# Mutating a minibinder against S-adenosylmethionine tRNA ribosyltransferase

The target is an S-adenosylmethionine tRNA ribosyltransferase from Actinomycetes, and the sequence used may represent a single domain.

Target sequence: MPSSAAADAKYCSDACRRHRIDDTDRALERAISDILDARALTSSTCPSEAARRVAPDDWRPLMEPARRAARRMVARGEAEITQGGSVVDPSTAKGPIRIRRPR

The binder is a 66-residue miniprotein with two helices joined by a loop.

Starting binder: SPAARLARLERRRDRLQSEFEAFIWRNGYLSPAVGNPSPRERRRNARVEARYYRNLDRLRRLIAAQ

Co-folded model of the target and the binder:
């Protein structure tokens, strides 16, 4: 069923909500990449840095999405997640993380 | 050396960020299970965040000046 202005203006569907989430997640991945590419290979970033780059005035809700974006990058071989300087399994990591390029 | 100074500044920034992220994690910003902060906790969190961004901005300027 084609979307109409009245239907879309009234309610955001599950697909529409999922699309906005996907857009945010892609923006967070891009932010992580941009930050890391501007730094030395040995440097790292964190979820709040990426979240603030994407939504400086409302970054807190983006913290979990930013961690999720980092995990997707790890799955593609584009990043590593560390805690205390050691690479950790992204699927089980709890607490604060650093994100860096693979070595 | 200049390279050593830059590396030291970058490590300081990374450490500052990690400490702030640990604070966020402990104080419920990342987990709905912790719930909403009280007004007193919100005021404390705001002070911690403001201090963090002042210190972070200072470090970023020093790094950029290298």
């Amino acid at each position: 069923m084609p979307s109409s202005a009245a239907a879309d203006a009234k309610y955001c569907s599950d697909a529409c909500r999922r699309h906005r989430i996907d857009d945010t997640d892609r923006a967070l991945e891009r932010a992580i990449s941009d930050i890391l590419d501007a730094r030395a290979l040995t440097s790292s970033t964190c979820p709040s840095e990426a979240a603030r780059r994407v939504a400086p005035d409302d970054w807190r809700p983006l913290m979990e999405p930013a961690r999720r974006a980092a995990r997707r990058m790890v799955a593609r071989g584009e990043a590593e997640i560390t805690q205390g300087g050691s690479v950790v399994d992204p699927s089980t990591a709890k607490g604060p993380i650093r994100i860096r390029r693979p070595r | 050396s200049p390279a050593a100074r830059l590396a030291r500044l970058e490590r300081r920034r990374d450490r500052l960020q990690s400490e702030f992220e640990a604070f966020i994690w402990r104080n419920g910003y990342l987990s709905p299970a912790v719930g909403n902060p009280s007004p007193r906790e919100r005021r404390r969190n705001a002070r911690v965040e403001a201090r963090y961004y002042r210190n972070l901005d200072r470090l970023r300027r020093l790094i950029a000046a290298q």

The target's site is rich in arginine. Its helices supply Ser48, Glu49, Arg52, Trp59, Arg60, Met63 and Arg67, a strand supplies Arg98, and loops add Arg39, Cys46 and the stretch from Lys94 to Pro96. Both chains start with a Glu49 and an Arg60, so ownership matters throughout.

All structures and binding changes here are computed by a model, not measured. Each design mutates the best binder so far, called the parent, and is compared with it.

## 1. E49I

With E49I, predicted affinity decreases sharply. In the parent, Glu49 of the binder's second helix packs against and hydrogen-bonds to target Trp59, and forms a salt bridge with target Arg60. Isoleucine can make neither polar interaction, which may explain the loss, although the mutant has no reliable pose to inspect.

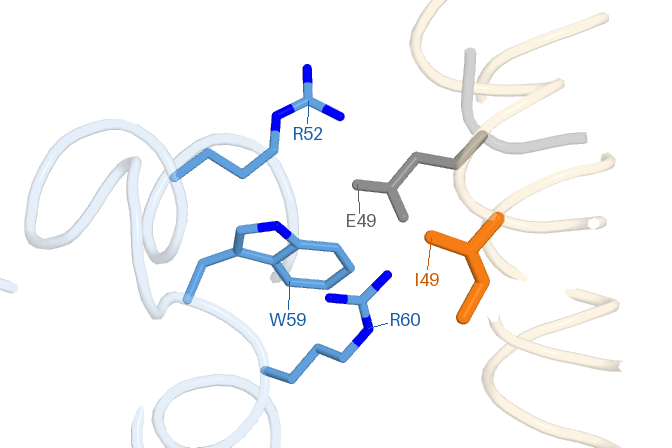
E49I beside target Arg52, Trp59 and Arg60, with the old side chain gray, the new one orange and target residues blue. These views use one predicted model apiece and draw its polar contacts as dashes; some don't hold up in repeat predictions, and the text doesn't count them.

## 2. R60E

R60E is predicted to bind better and becomes the parent. Binder Arg60, on the second helix, forms a salt bridge with target Glu49 but lies close to the positive target Arg39. Glutamate trades both for a position near the negative target Glu49, so the contacts alone do not explain the gain. A negative charge may suit the arginine-rich surface as a whole.

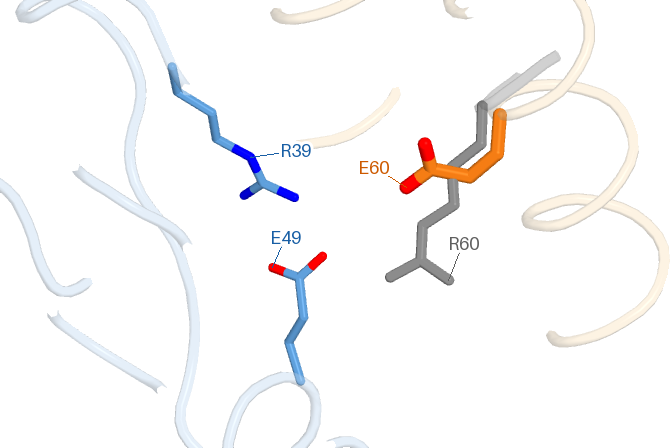
R60E with target Arg39 and Glu49.

## 3. D14F/Y53F

Predicted affinity increases with D14F/Y53F, and both mutations are carried forward. On the first helix, binder Phe14 gives up the aspartate's salt bridge to target Arg98 but still packs against it. On the second, Phe53 keeps the tyrosine's contact with target Arg52 and replaces a hydrogen bond to target Trp59 with packing. Nearby, binder Asp57 gains a salt bridge to target Arg52.

Aromatic rings can lie favorably against arginine and tryptophan, but the gain cannot be assigned to either mutation alone.

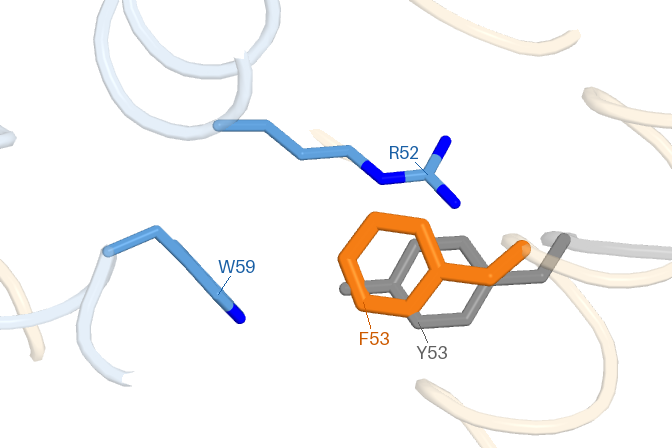
Y53F with target Arg52 and Trp59.

## 4. F20W/E49M

F20W/E49M is a much poorer predicted binder, and the model cannot place it with confidence. Binder Phe20, on the first helix, and binder Glu49 both pack against target Trp59 in the parent. Tryptophan adds bulk there, while methionine removes the charge that pairs with target Arg60. Either could be responsible.

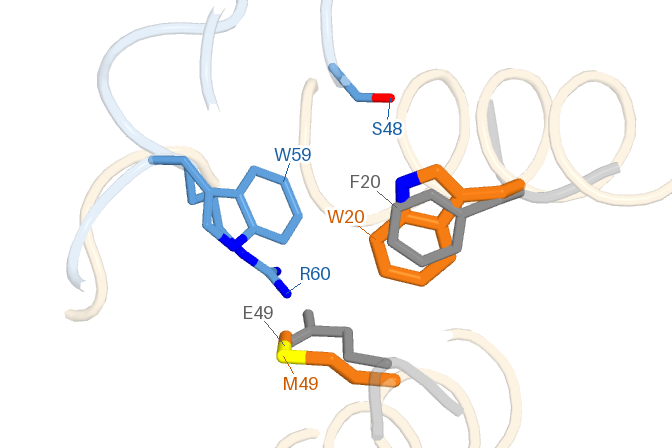
F20W/E49M with target Ser48, Trp59 and Arg60.

## 5. F20Y/L56N

F20Y/L56N is predicted to bind far worse, again without a dependable pose. Tyrosine adds a hydroxyl to the ring that meets target Trp59. Binder Leu56 only grazes target Arg52, but asparagine is less suited to a helix and might unsettle the binder itself. The two effects cannot be separated.

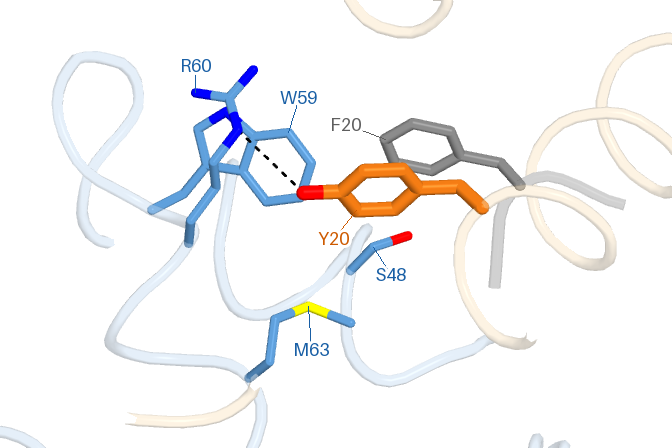
F20Y with target Ser48, Trp59, Arg60 and Met63.

## 6. E21H

Predicted affinity falls steeply with E21H. Binder Glu21, on the first helix, packs on target Cys46 and hydrogen-bonds to both the side chain and backbone of target Ser48. Histidine keeps the packing and side-chain bond, and reaches target Pro96, but loses the backbone bond. Binder Ile24 also loses target Met63, while binder Tyr29 and Glu49 lose target Trp59. The carboxylate may hold the helix in position for those contacts.

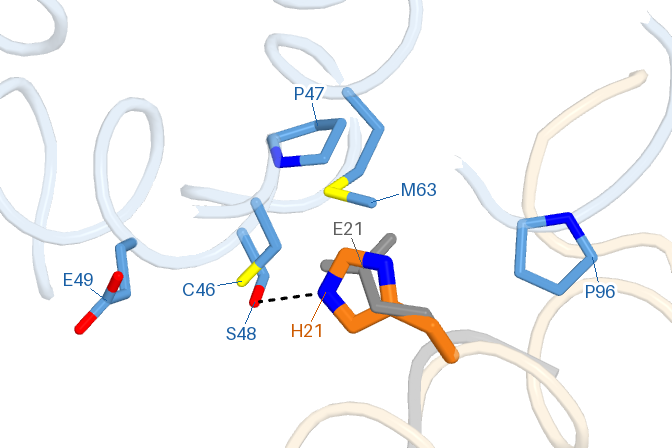
E21H with target Cys46, Ser48, Met63 and Pro96.

## 7. L30I/E49F

L30I/E49F makes a poorer predicted binder. In the binder's loop, Leu30 packs on target Met63 and Arg67, whereas isoleucine reaches only Met63. Binder Phe49 packs on target Trp59 and Arg60 but cannot form the glutamate's salt bridge. The result is consistent with a preference for an acid at position 49, though the loop mutation may contribute.

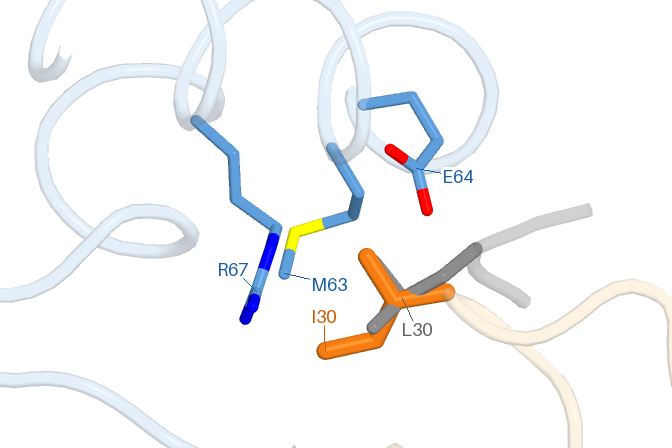
L30I with target Met63, Glu64 and Arg67.

## 8. E60R

Restoring arginine with E60R decreases predicted affinity. The binder's Arg60 now makes no persistent contact with the target, not even its earlier salt bridge to target Glu49. Glutamate is thus favored over arginine in two backgrounds, despite lying near a like charge.

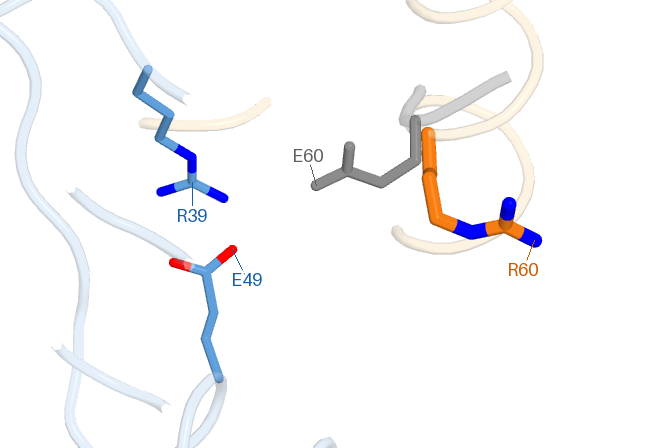
E60R with target Arg39 and Glu49.

## 9. I24L

I24L leaves predicted affinity essentially unchanged, and the parent keeps isoleucine. Both side chains pack from the binder's first helix onto target Trp59 and Met63. This hydrophobic patch appears to accept either branching pattern at the same size.

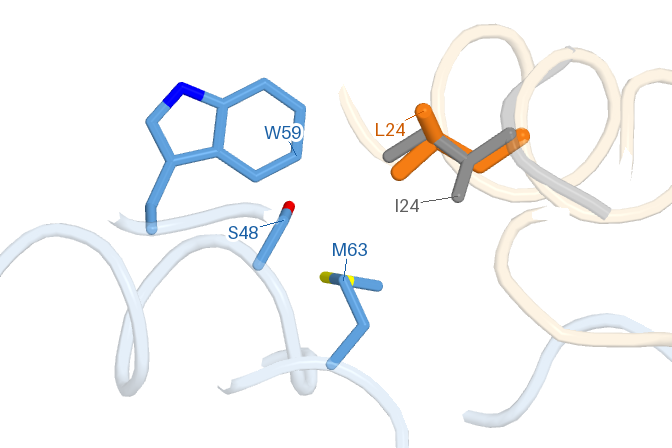
I24L with target Ser48, Trp59 and Met63.

## 10. E60Y

E60Y is predicted to bind worse. Binder Tyr60 packs against and hydrogen-bonds to target Glu49, and the first helix gains hydrogen bonds to target Ser44 and Arg98. However, binder Tyr29 and Glu49 both lose their packing on target Trp59. The new bonds may come at the cost of a poorer fit elsewhere. Since a neutral residue also trails glutamate, the negative charge itself may be useful.

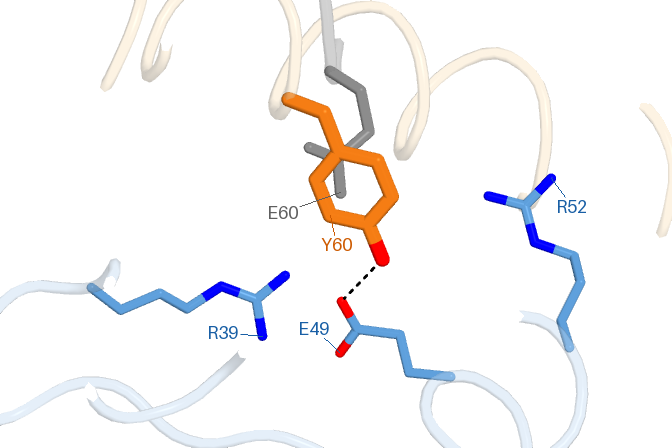
E60Y with target Arg39, Glu49 and Arg52, the old binder superimposed on the new pose.

## 11. V34Y

V34Y increases predicted affinity and becomes the new parent. Val34, in the binder's loop, has no lasting contact with the target, but the longer tyrosine packs against target Arg60. Binder Phe20 also gains contact with target Ser48, and binder Glu21 with target Pro96. The ring probably helps by extending the interface over an arginine that valine does not reach.

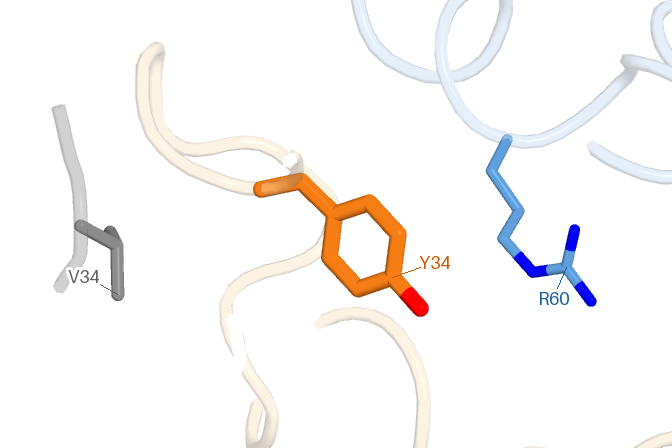
V34Y with target Arg60, the old binder superimposed on the new pose.

## 12. Y29W

Y29W yields a poorer predicted binder. Tyr29 in the binder's loop packs on target Trp59 and Arg60, while tryptophan retains only Arg60. Binder Trp25 gains target Pro96, but the contacts that arrived with V34Y disappear, including that of Tyr34 itself. The larger ring may fit this part of the loop less well.

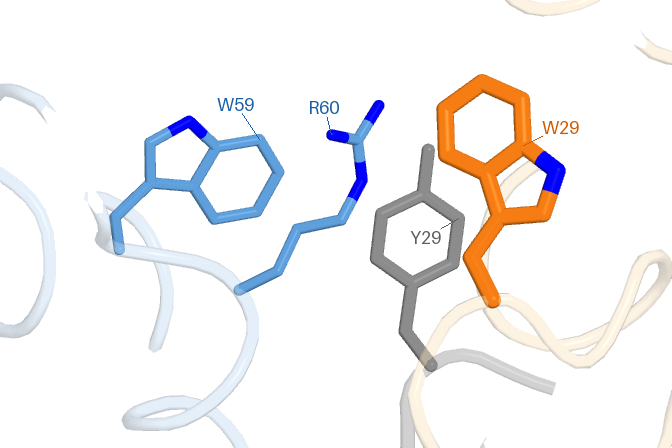
Y29W with target Trp59 and Arg60.

## 13. L30M/Y52W

Predicted affinity decreases greatly with L30M/Y52W. Binder Met30 keeps the leucine's packing on target Met63 and Arg67 but loses target Glu64. On the second helix, binder Tyr52 just brushes target Ser48, and tryptophan finds no stable partner. Binder Tyr34 also leaves target Arg60. These modest changes do not readily explain so large a drop, and neither mutation can be singled out.

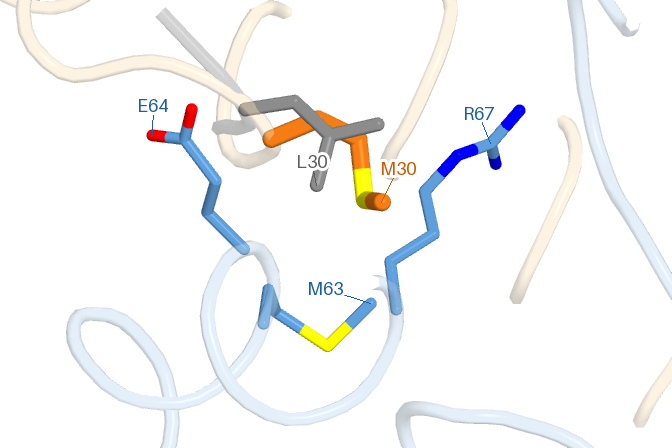
L30M with target Met63, Glu64 and Arg67.

## 14. R13F

The R13F design is predicted to bind worse. Binder Arg13, on the first helix, sits near target Arg39, an apparently repulsive pairing. Phenylalanine removes that charge but makes only glancing contact with target Arg39 and Glu49. Meanwhile, binder Phe14 loses target Arg98, Glu21 loses target Pro96 and Tyr34 loses target Arg60. The arginine may support the overall pose, though its own contacts do not show how.

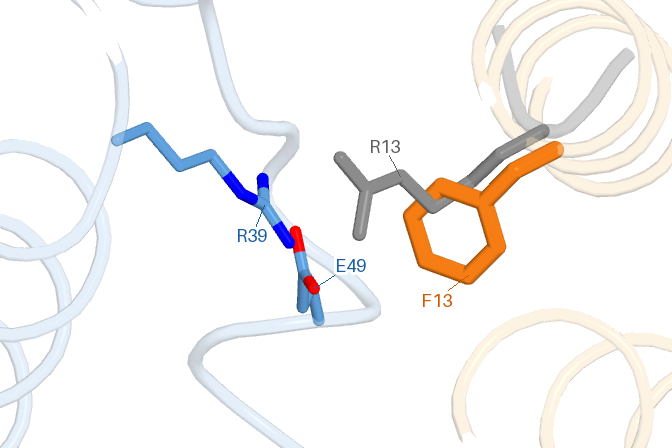
R13F with target Arg39 and Glu49.

## 15. W25Y/E60K

W25Y/E60K is a far poorer predicted binder. Trp25, on the binder's first helix, spans target Arg67, Lys94 and Gly95. Tyrosine loses Arg67, while gaining Pro96 and a hydrogen bond to the Gly95 backbone. Binder Lys60 forms a salt bridge with target Glu49 but lies near target Arg39, as the original arginine did. The positive charge plausibly costs something, but the smaller ring may also matter.

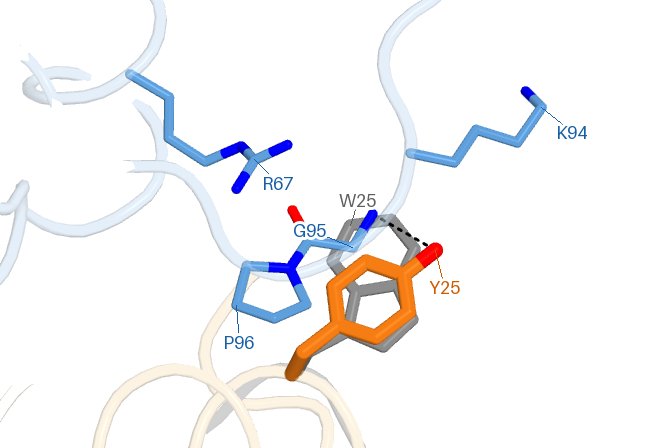
W25Y with target Arg67, Lys94, Gly95 and Pro96.

## 16. F20I

Predicted affinity stays about the same with F20I, so phenylalanine is retained. Binder Phe20 packs on target Ser48 and Trp59, whereas isoleucine scarcely reaches Ser48. Binder Glu21 also loses target Pro96, Tyr29 loses target Trp59 and Tyr34 loses target Arg60. An aromatic ring therefore seems dispensable here. The result also cautions against blaming earlier decreases on those lost contacts alone.

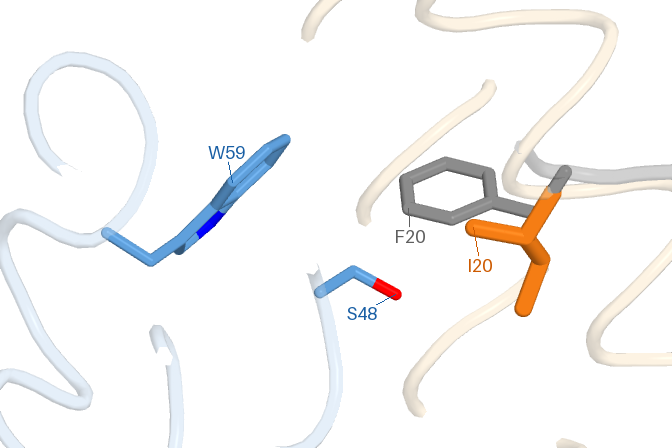
F20I with target Ser48 and Trp59.

## 17. R13E

R13E is predicted to bind much worse, and no trustworthy pose emerges. Reversing the charge of binder Arg13 might be expected to attract target Arg39, but target Glu49 is also nearby and could repel a glutamate. That explanation is tentative, although arginine now outperforms both a neutral and an acidic replacement.

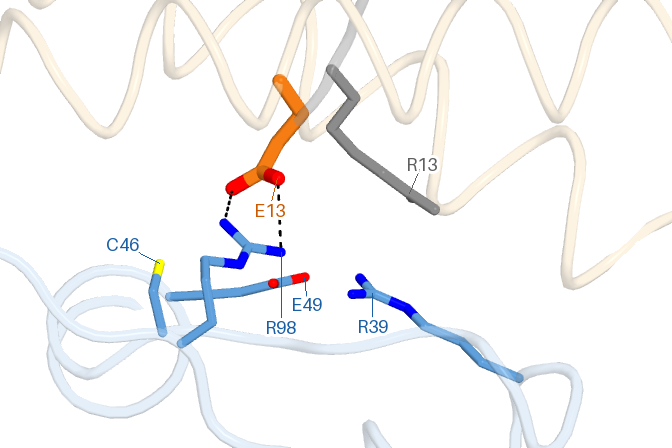
R13E with target Arg39, Cys46, Glu49 and Arg98.

## 18. E21G

With E21G, predicted affinity drops sharply and the binder's placement becomes uncertain. Glycine removes the side chain that hydrogen-bonds to target Ser48 and packs on target Cys46 and Pro96. It also tends to destabilize helices. Together with E21H, this suggests that the glutamate's shape and hydrogen bonding anchor the first helix.

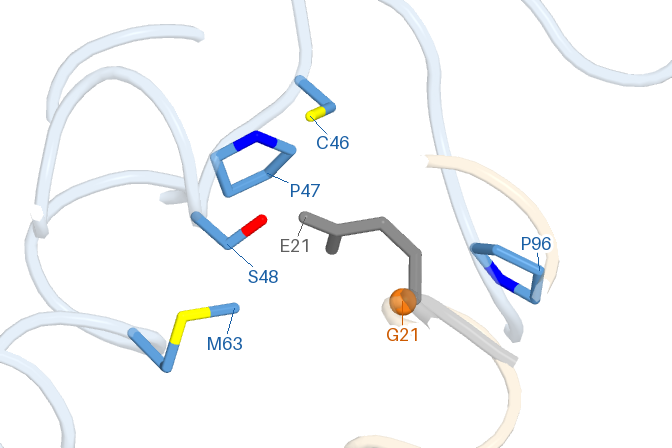
E21G with target Cys46, Ser48 and Pro96, the variant superimposed on the earlier design's pose.

## 19. Q17N

Q17N gives a much poorer predicted binder. From the first helix, binder Gln17 packs on target Cys46 and hydrogen-bonds to target Glu49 and Arg98. Asparagine, shorter by a methylene group, keeps Cys46 and Glu49 but loses the bond to Arg98. Glutamine's length probably allows its amide to bridge the oppositely charged target residues.

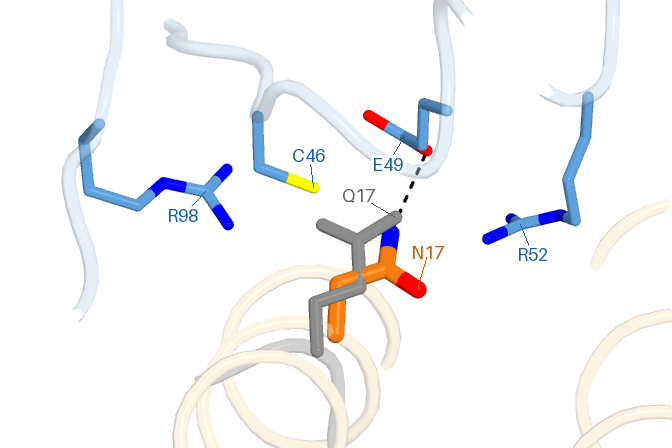
Q17N with target Cys46, Glu49, Arg52 and Arg98.

## The final binder and what the target favors

The best design is the parent established in design 11, carrying D14F/V34Y/Y53F/R60E. It is predicted to bind far better than the starting binder, with a confidently modelled interface.

Final binder: SPAARLARLERRRFRLQSEFEAFIWRNGYLSPAYGNPSPRERRRNARVEARYFRNLDRLERLIAAQ

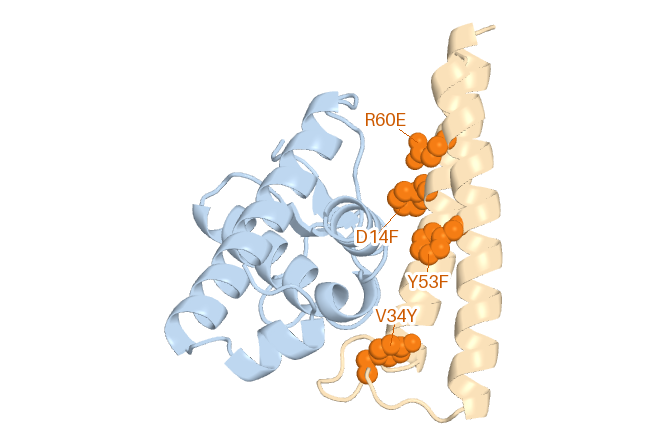
The final complex, with the target pale blue, the binder pale orange and side chains that differ from the start as orange spheres.

The predictions favor precise polar contacts from the binder's first helix: Gln17 bridging target Glu49 and Arg98, and Glu21 bonded to target Ser48. On the second helix, they favor an acid at position 49, paired with target Arg60.

Around these anchors, the favored binder covers target Trp59 and Met63 with hydrophobic side chains. Position 24 accepts isoleucine or leucine, and position 20 phenylalanine or isoleucine. Aromatic rings meet the target's arginines: Tyr29 and Tyr34 at Arg60, Phe14 at Arg98 and Phe53 at Arg52, although the two phenylalanines are supported only as a pair. Binder Trp25 and Leu30 cover target Arg67 and are reasonable to keep, but their replacements appear only in double mutants.

Charge preferences depend on position. The predictions favor arginine at binder position 13 and glutamate at 60, even though each lies near a like charge. They argue against shortening Gln17, replacing Glu21, making binder position 49 hydrophobic, enlarging Tyr29, or putting a basic residue or tyrosine at binder position 60.